# Minibinder mutations against the HTH-type transcriptional regulator gltR

The target was the HTH-type transcriptional regulator gltR from Lachnospiraceae.

Target sequence: MDKNLLKYLAFVKTVDTGSFTKAADSLNYAQSSISKMIADLEKEWGISLLQRNKKGVCLTSSGKQIQPYVRKIVSDFEEIQQKVNEINGIQSGTVRIGTFSSVAINWLSDVFARFQKDYPGIDYEMLLGDYEEVEKWIDEGRVDCGFLRLPAGGPLM

Starting binder sequence: MRAEDLALEILAAIKEYIKENGEDYDILIDEESPDRIYIYLYDKDGVVFALVVSRSARRRRRRR

In silico complex, binder last:
């Protein structure tokens, strides 16, 4: 299991960078090691995942079909480390915030200045949209939180 | 970072900003949903807006 996970990481990083060399640099491996990990994965599965050309590396037809599944595995693995960091009290990452109003920007400027003093390892990103867009982004996981304007009648009970 | 922690930190910063600028808002927190936390801000004229924070639904089923 652990051996295949590194191969999955190598595959995804090579796709994202378009280069065995850049993927190797990112993962702190030799380029030949990255190339071999992917070749071993291709042999194990009996399919070709990547093809090399003069400009770099791209997906084959089979690679395009399998990539979403491999990306999900890699994503879930990375979430383990994030959870471990939370348990140990180490805060890092990006907080994505959706907002519907440019008026909230004045608040958010001060909020994030204070927030970054307390959590210097955390960056933030703001996306401006209407309330339907912000709610959609929350549902899709595009943002971690969002500001909504309440519909008429509201949820006040 | 956990959604509850994020919500609380943002809320604390908003309260301090409001206090420093002389504005009065009331706050209602709704944590009943397994996948969201709602924070409502009110002024004397009614609800101004809501902050919604996404959370991990399965670990939060015992919340109210």
């Amino acid at each position: 299991m652990d051996k295949n996970l590194l191969k999955y990481l190598a595959f995804v990083k090579t796709v994202d960078t378009g280069s065995f060399t850049k993927a190797a640099d990112s993962l702190n491996y030799a380029q030949s090691s990255i190339s071999k990990m992917i070749a071993d994965l291709e042999k194990e599965w009996g399919i070709s995942l990547l093809q090399r050309n003069k400009k770099g590396v791209c997906l084959t037809s089979s690679g395009k079909q399998i990539q979403p599944y491999v990306r999900k595995i890699v994503s879930d693995f990375e979430e383990i480390q994030q959870k471990v960091n939370e348990i140990n009290g180490i805060q890092s990452g990006t907080v994505r915030i959706g907002t519907f109003s440019s008026v909230a920007i004045n608040w958010l400027s001060d909020v994030f200045a204070r927030f970054q003093k307390d959590y210097p390892g955390i960056d933030y990103e703001m996306l401006l949209g209407d309330y339907e867009e912000v709610e959609k982004w929350i549902d899709e996981g595009r943002v971690d939180c969002g500001f909504l304007r309440l519909p008429a009648g509201g949820p006040l009970m | 970072m956990r959604a509850e922690d994020l919500a609380l930190e943002i809320l604390a910063a908003i309260k301090e900003y409001i206090k420093e600028n002389g504005e009065d808002y009331d706050i209602l927190i709704d944590e009943e949903s397994p996948d969201r936390i709602y924070i409502y801000l009110y002024d004397k004229d009614g609800v101004v807006f809501a902050l919604v924070v996404s959370r991990s639904a399965r670990r939060r089923r015992r919340r109210r």

All structures and binding outcomes here were computed, not measured.

## Variant 1: A to G at position 13

Binder A13, in helix 1, rested against target V111. Glycine here was predicted to be on par with the parent, which was retained. G13 only grazed target V111 and R114, the binder shifted, and its F49 left target F100. The alanine methyl apparently contributed little.

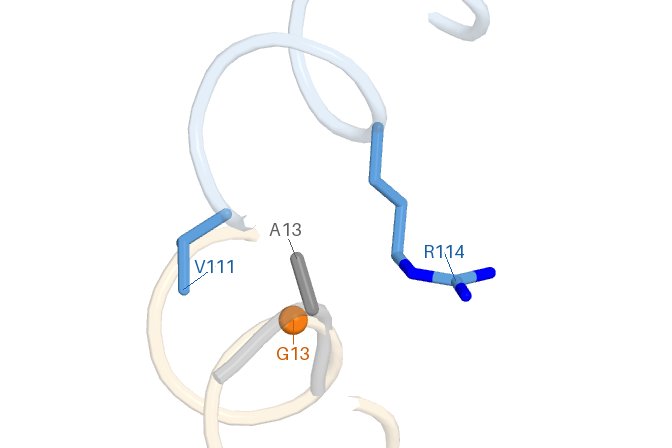
A to G at position 13 near target V111 and R114, with the parent overlaid on the new pose (old side chain gray, new orange, target residues blue). Only one of the repeated predictions is pictured each time, with dashes for its possible hydrogen bonds; the text counts only contacts that most of the models share.

## Variant 2: E to D at position 16

Binder E16, in helix 1, just reached target R114. The aspartate variant behaved in the predictions as a binder equivalent to the parent and was not kept. D16 was similarly peripheral, so shortening the acid probably sacrificed little.

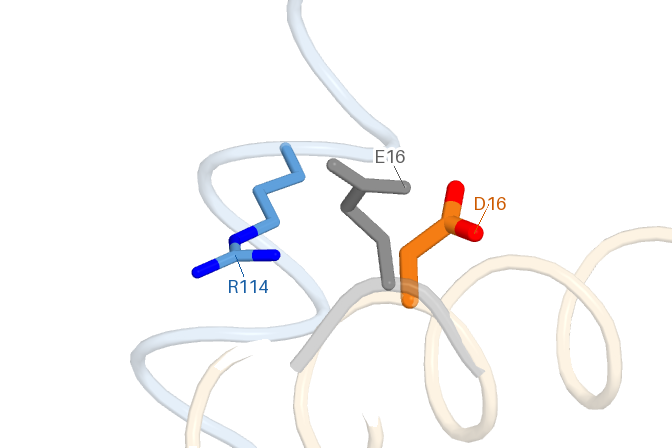
E to D at position 16, with target R114.

## Variant 3: V to F at position 52 and S to I at position 54

In binder strand 3, V52 lay against target I138 and L148, and the backbones of V52 and S54 hydrogen-bonded to those of target G146 and D144. The double variant was expected to bind less avidly than the parent and was dropped. It could not be placed reliably on the target. Added bulk may have disturbed strand pairing, though neither mutation was tested alone.

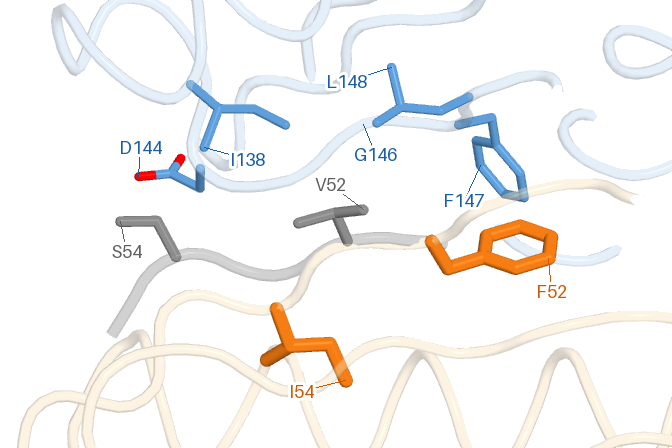
V to F at position 52 and S to I at position 54, overlaid on the parent's pose near target I138, D144, G146 and L148.

## Variant 4: R to Q at position 36

Binder R36, in strand 2, formed salt bridges with target E135 and D139. The predicted consequence of glutamine was preserved binding, and the parent stayed. Q36 merely brushed target I138 and D139. The salt bridges seemed dispensable, perhaps because water competes well for such charges.

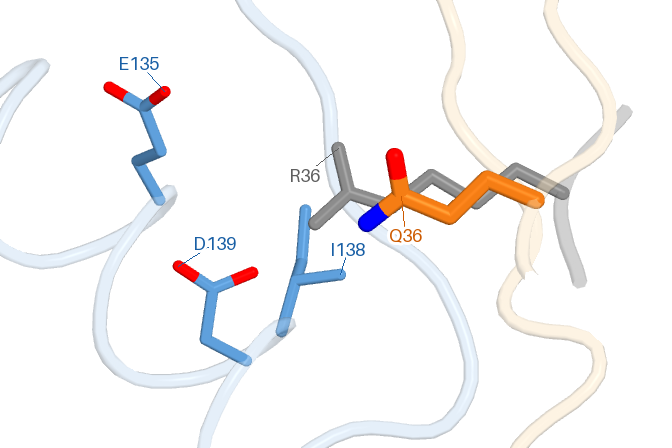
R to Q at position 36, with target E135, I138 and D139.

## Variant 5: V to I at position 47

Binder V47, in strand 3, had no consistent target partner. Isoleucine here was modelled as level with the parent and was not adopted. I47 reached target L150, but the extra hydrophobic contact was presumably too small to matter.

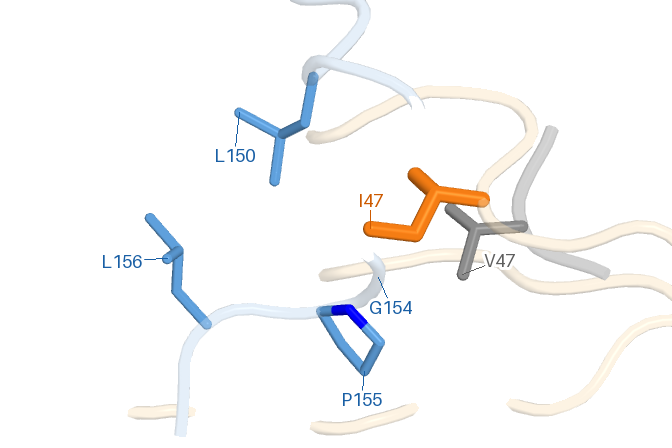
V to I at position 47, with target L150, P155 and L156.

## Variant 6: R to G at position 36

Glycine removed the binder side chain that paired with target E135 and D139. Computationally, the variant behaved as the parent's equal and did not replace it. G36 made no lasting contact, and the binder moved, exchanging some packing elsewhere. Again the salt bridges appeared optional.

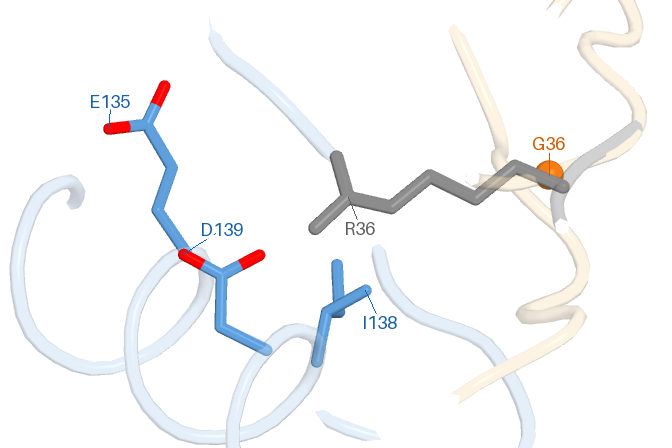
R to G at position 36, with target E135, I138 and D139.

## Variant 7: A to F at position 13 and F to H at position 49

Binder A13 touched target V111, while F49 in strand 3 met target F100 and W107. The variant was expected to bind about as well as the parent, which was retained. F13 lay against target R114, F115 and D118, and H49 against target F147. Both mutations may have been neutral, or their effects may have cancelled.

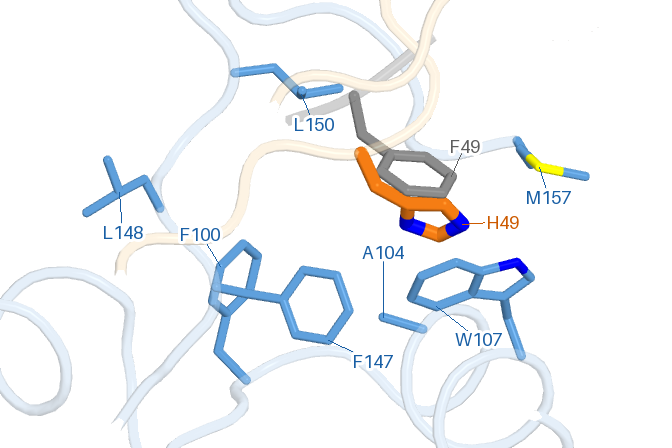
F to H at position 49, with target F100, W107 and F147.

## Variant 8: Y to W at position 40

Binder Y40, in strand 2, covered target L150 and P155. The computed consequence of tryptophan was preserved binding, so the parent stood. W40 covered the same pair, suggesting that either ring sufficed for this nonpolar patch.

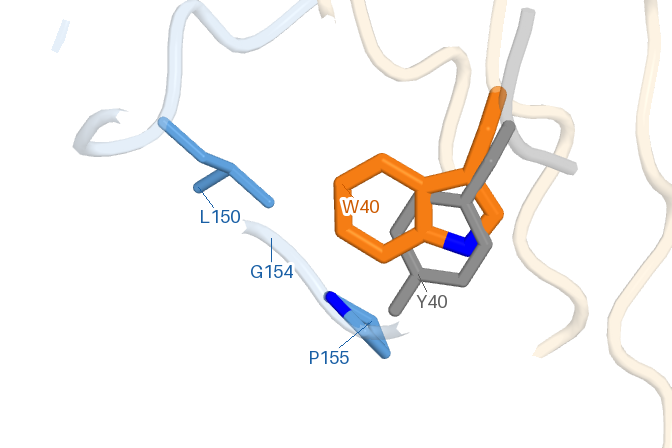
Y to W at position 40, with target L150, G154 and P155.

## Variant 9: V to H at position 52

Binder V52 contacted target I138 and L148 beside its backbone bond to target G146. Histidine here gave a poorer predicted binder than the parent and was discarded. No dependable binding arrangement emerged. A polar ring probably suited these aliphatic neighbours badly.

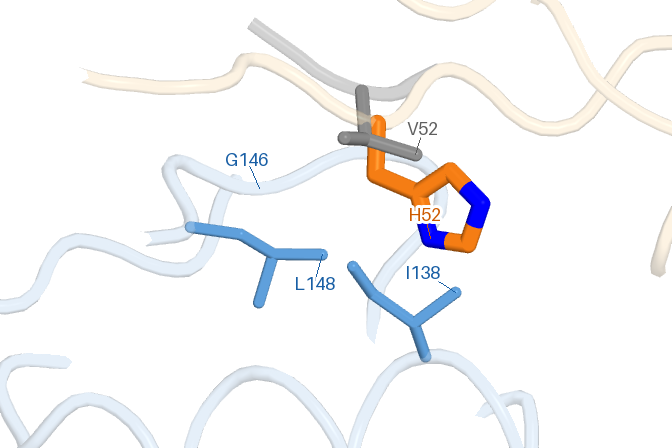
V to H at position 52, with target I138, G146 and L148.

## Variant 10: L to Y at position 6 and R to D at position 36

Binder L6, in helix 1, nestled against target V95 and F115, and binder R36 paired with target E135 and D139. The variant behaved as a compromised binder in the predictions and was dropped. Its placement was uncertain. Tyrosine may have crowded a hydrophobic site, or aspartate may have repelled the target's acids; the effects could not be separated.

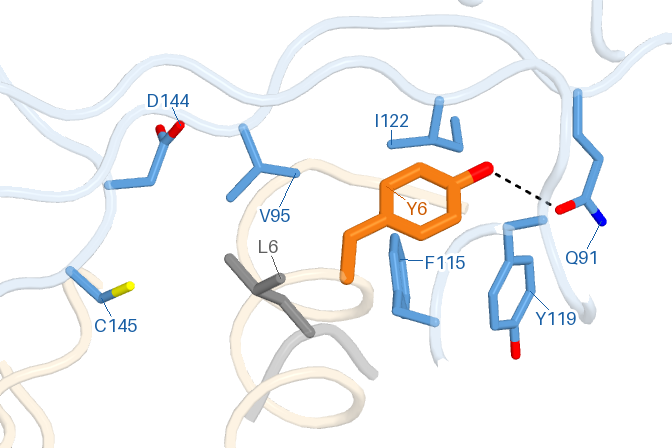
L to Y at position 6, with target V95, F115 and Y119.

## Variant 11: Y to R at position 17 and L to F at position 51

Binder Y17, in helix 1, touched target W107 and D110, while L51 in strand 3 touched target C145 and F147. The variant was predicted to bind more avidly than the parent, and both mutations were carried forward.

R17 stayed against target W107, formed a salt bridge with D110 and hydrogen-bonded to the backbone of N106. F51 added target G146 to its neighbours, while binder E20 lost its salt bridge to target R114. Charge pairing, fuller aromatic packing or both could explain the gain.

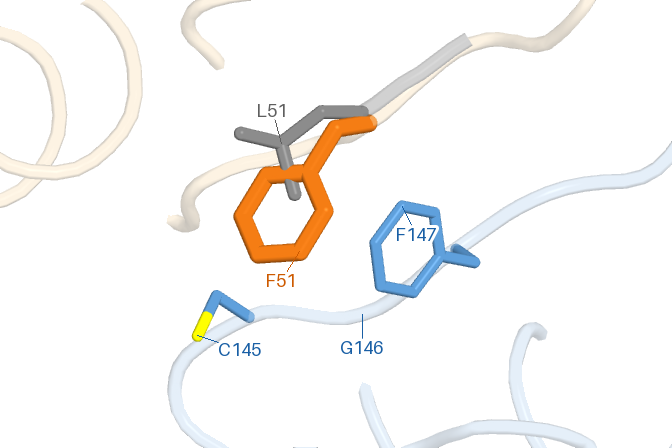
L to F at position 51, with target C145, G146 and F147.

## Variant 12: R to M at position 59

Binder R59, in the arginine-rich tail, had no persistent target contact. The predicted consequence of methionine was greatly strengthened binding, and this variant became the parent.

M59 also lacked a steady partner, so its own contacts did not explain the result. The binder repositioned, bringing its I10, A13 and E16 against target F112, F115 and R114, respectively, while losing some packing on target W107 and G146. The benefit may have been indirect.

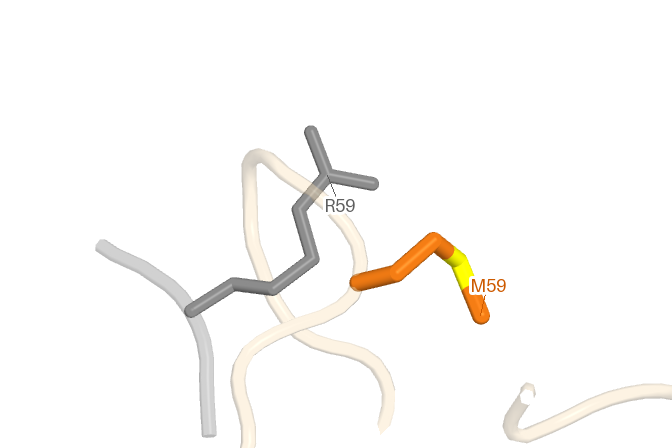
R to M at position 59, with the parent overlaid on the new pose and no target residue near enough to show.

## Variant 13: A to L at position 13

Binder A13 now sat against target V111 and F115. Leucine here gave a poorer modelled binder than the parent and was rejected. L13 also reached target R114, but the binder shifted, its I14 leaving target W107 and V111 and its E16 leaving target R114. Bulk may have displaced the helix in this pose; phenylalanine had been tolerated earlier, but in another parent and alongside a second mutation.

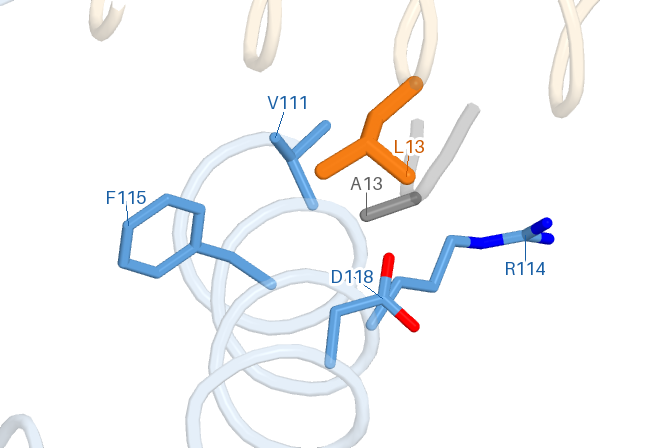
A to L at position 13, with target V111, R114 and F115.

## Variant 14: R to L at position 17

Binder R17 lay along target W107, D110 and R114, forming a salt bridge with D110. The leucine variant behaved as a severely compromised binder in the predictions, so arginine stayed. Of those partners, L17 kept only W107. Arginine's charge and reach probably both mattered.

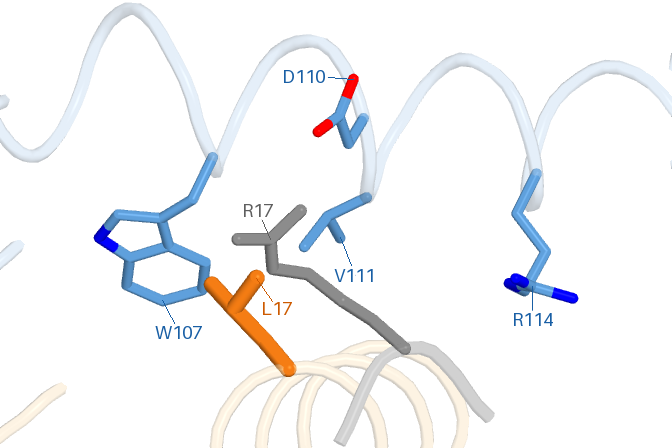
R to L at position 17, with target W107, D110 and R114.

## Variant 15: V to I at position 52

Binder V52 touched target I138 and bonded to the backbone of target G146. The isoleucine variant was expected to bind more avidly and became the parent. I52 had the same partners, leaving the gain without an obvious new contact. One extra carbon may have improved the fit while preserving a strand-favoring, β-branched shape.

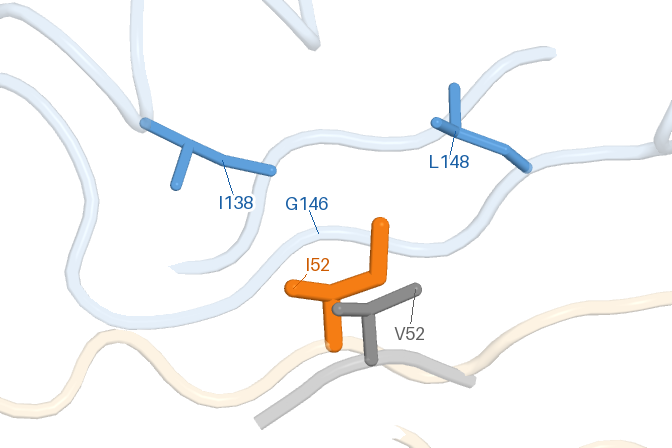
V to I at position 52, with target I138, G146 and L148.

## Variant 16: E to A at position 16 and F to M at position 51

Binder E16 leaned on target R114, and binder F51 sat among target L108, F112, C145 and F147. The computed consequence of the pair was greatly weakened binding, and neither was kept. A16 had no stable partner, M51 retained only target F147, and the binder moved. Poorer filling of the hydrophobic site was a plausible cause, but losing E16 may also have contributed.

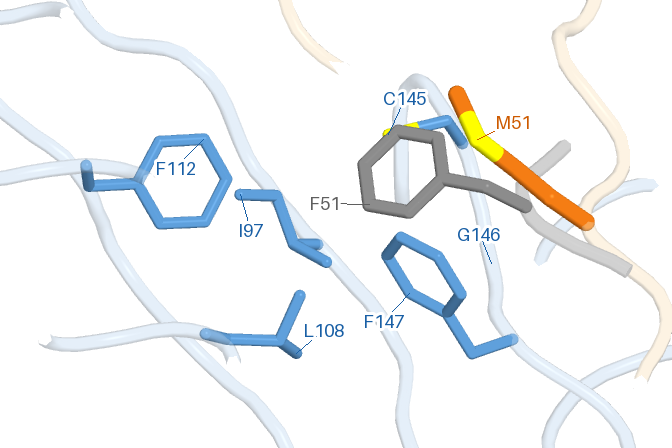
F to M at position 51, with target L108, F112, C145 and F147.

## Variant 17: R to D at position 58

Binder R58, in the tail, lay near the similarly charged target R96. Aspartate here gave a far poorer predicted binder than the parent and was discarded. D58 found no lasting partner, the pose changed, and binder M59 lost a contact it had by then made with target I122. Charge alone would have suggested a benefit; rearrangement of the tail may have outweighed it.

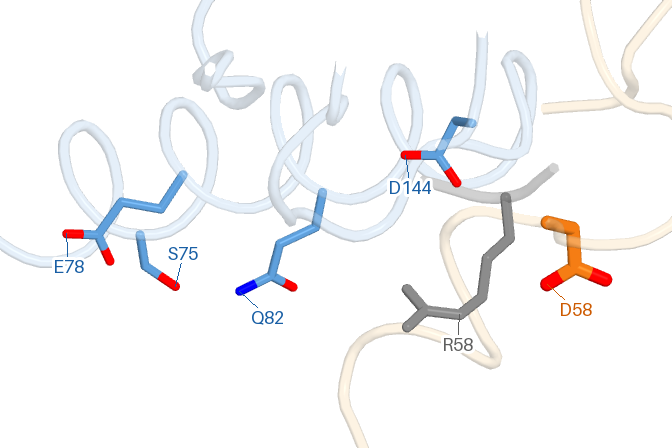
R to D at position 58, with target S75, E78, Q82 and D144.

## The final design

The best design carried Y to R at position 17, L to F at position 51, V to I at position 52 and R to M at position 59. It was predicted to bind far better than the starting binder, with a confidently modelled interface.

Final binder sequence: MRAEDLALEILAAIKERIKENGEDYDILIDEESPDRIYIYLYDKDGVVFAFIVSRSARMRRRRR

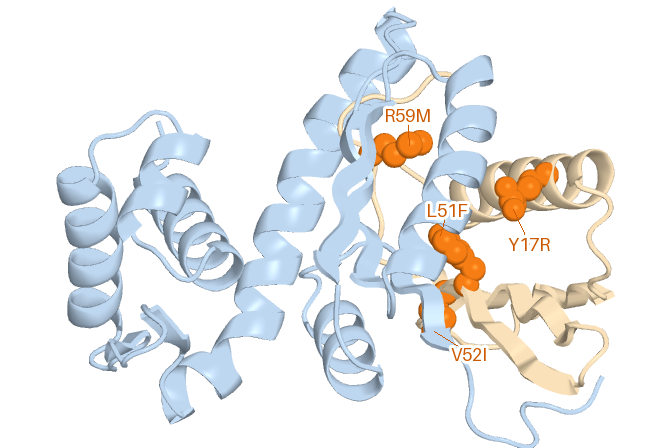
The final complex, with the target pale blue, the binder pale orange and side chains differing from the start as orange spheres.

## What the target wants from a binder

The predictions favored a binder strand paired with the target backbone, joining binder positions 48, 50, 52 and 54 to target L150, L148, G146 and D144. Position 52 did best with a branched aliphatic side chain, isoleucine, against target I138. Aromatic binder F51 occupied the site formed by target L108, F112, C145 and F147, although its contribution was never isolated.

On helix 1, the favored design placed nonpolar L6, I10, A13 and I14 along target W107, V111, F112 and F115, with the long, positive R17 reaching target D110. In the tail, methionine was strongly preferred to arginine at position 59 and ultimately lay against target V95 and I122.

The predictions argued against histidine at binder position 52, leucine at 13 or 17, and aspartate at 58. Binder F52 with I54, Y6 with D36, and A16 with M51 were disfavored as pairs. In the starting design, removing the salt bridges at position 36 or modestly enlarging positions 40 and 47 made little predicted difference.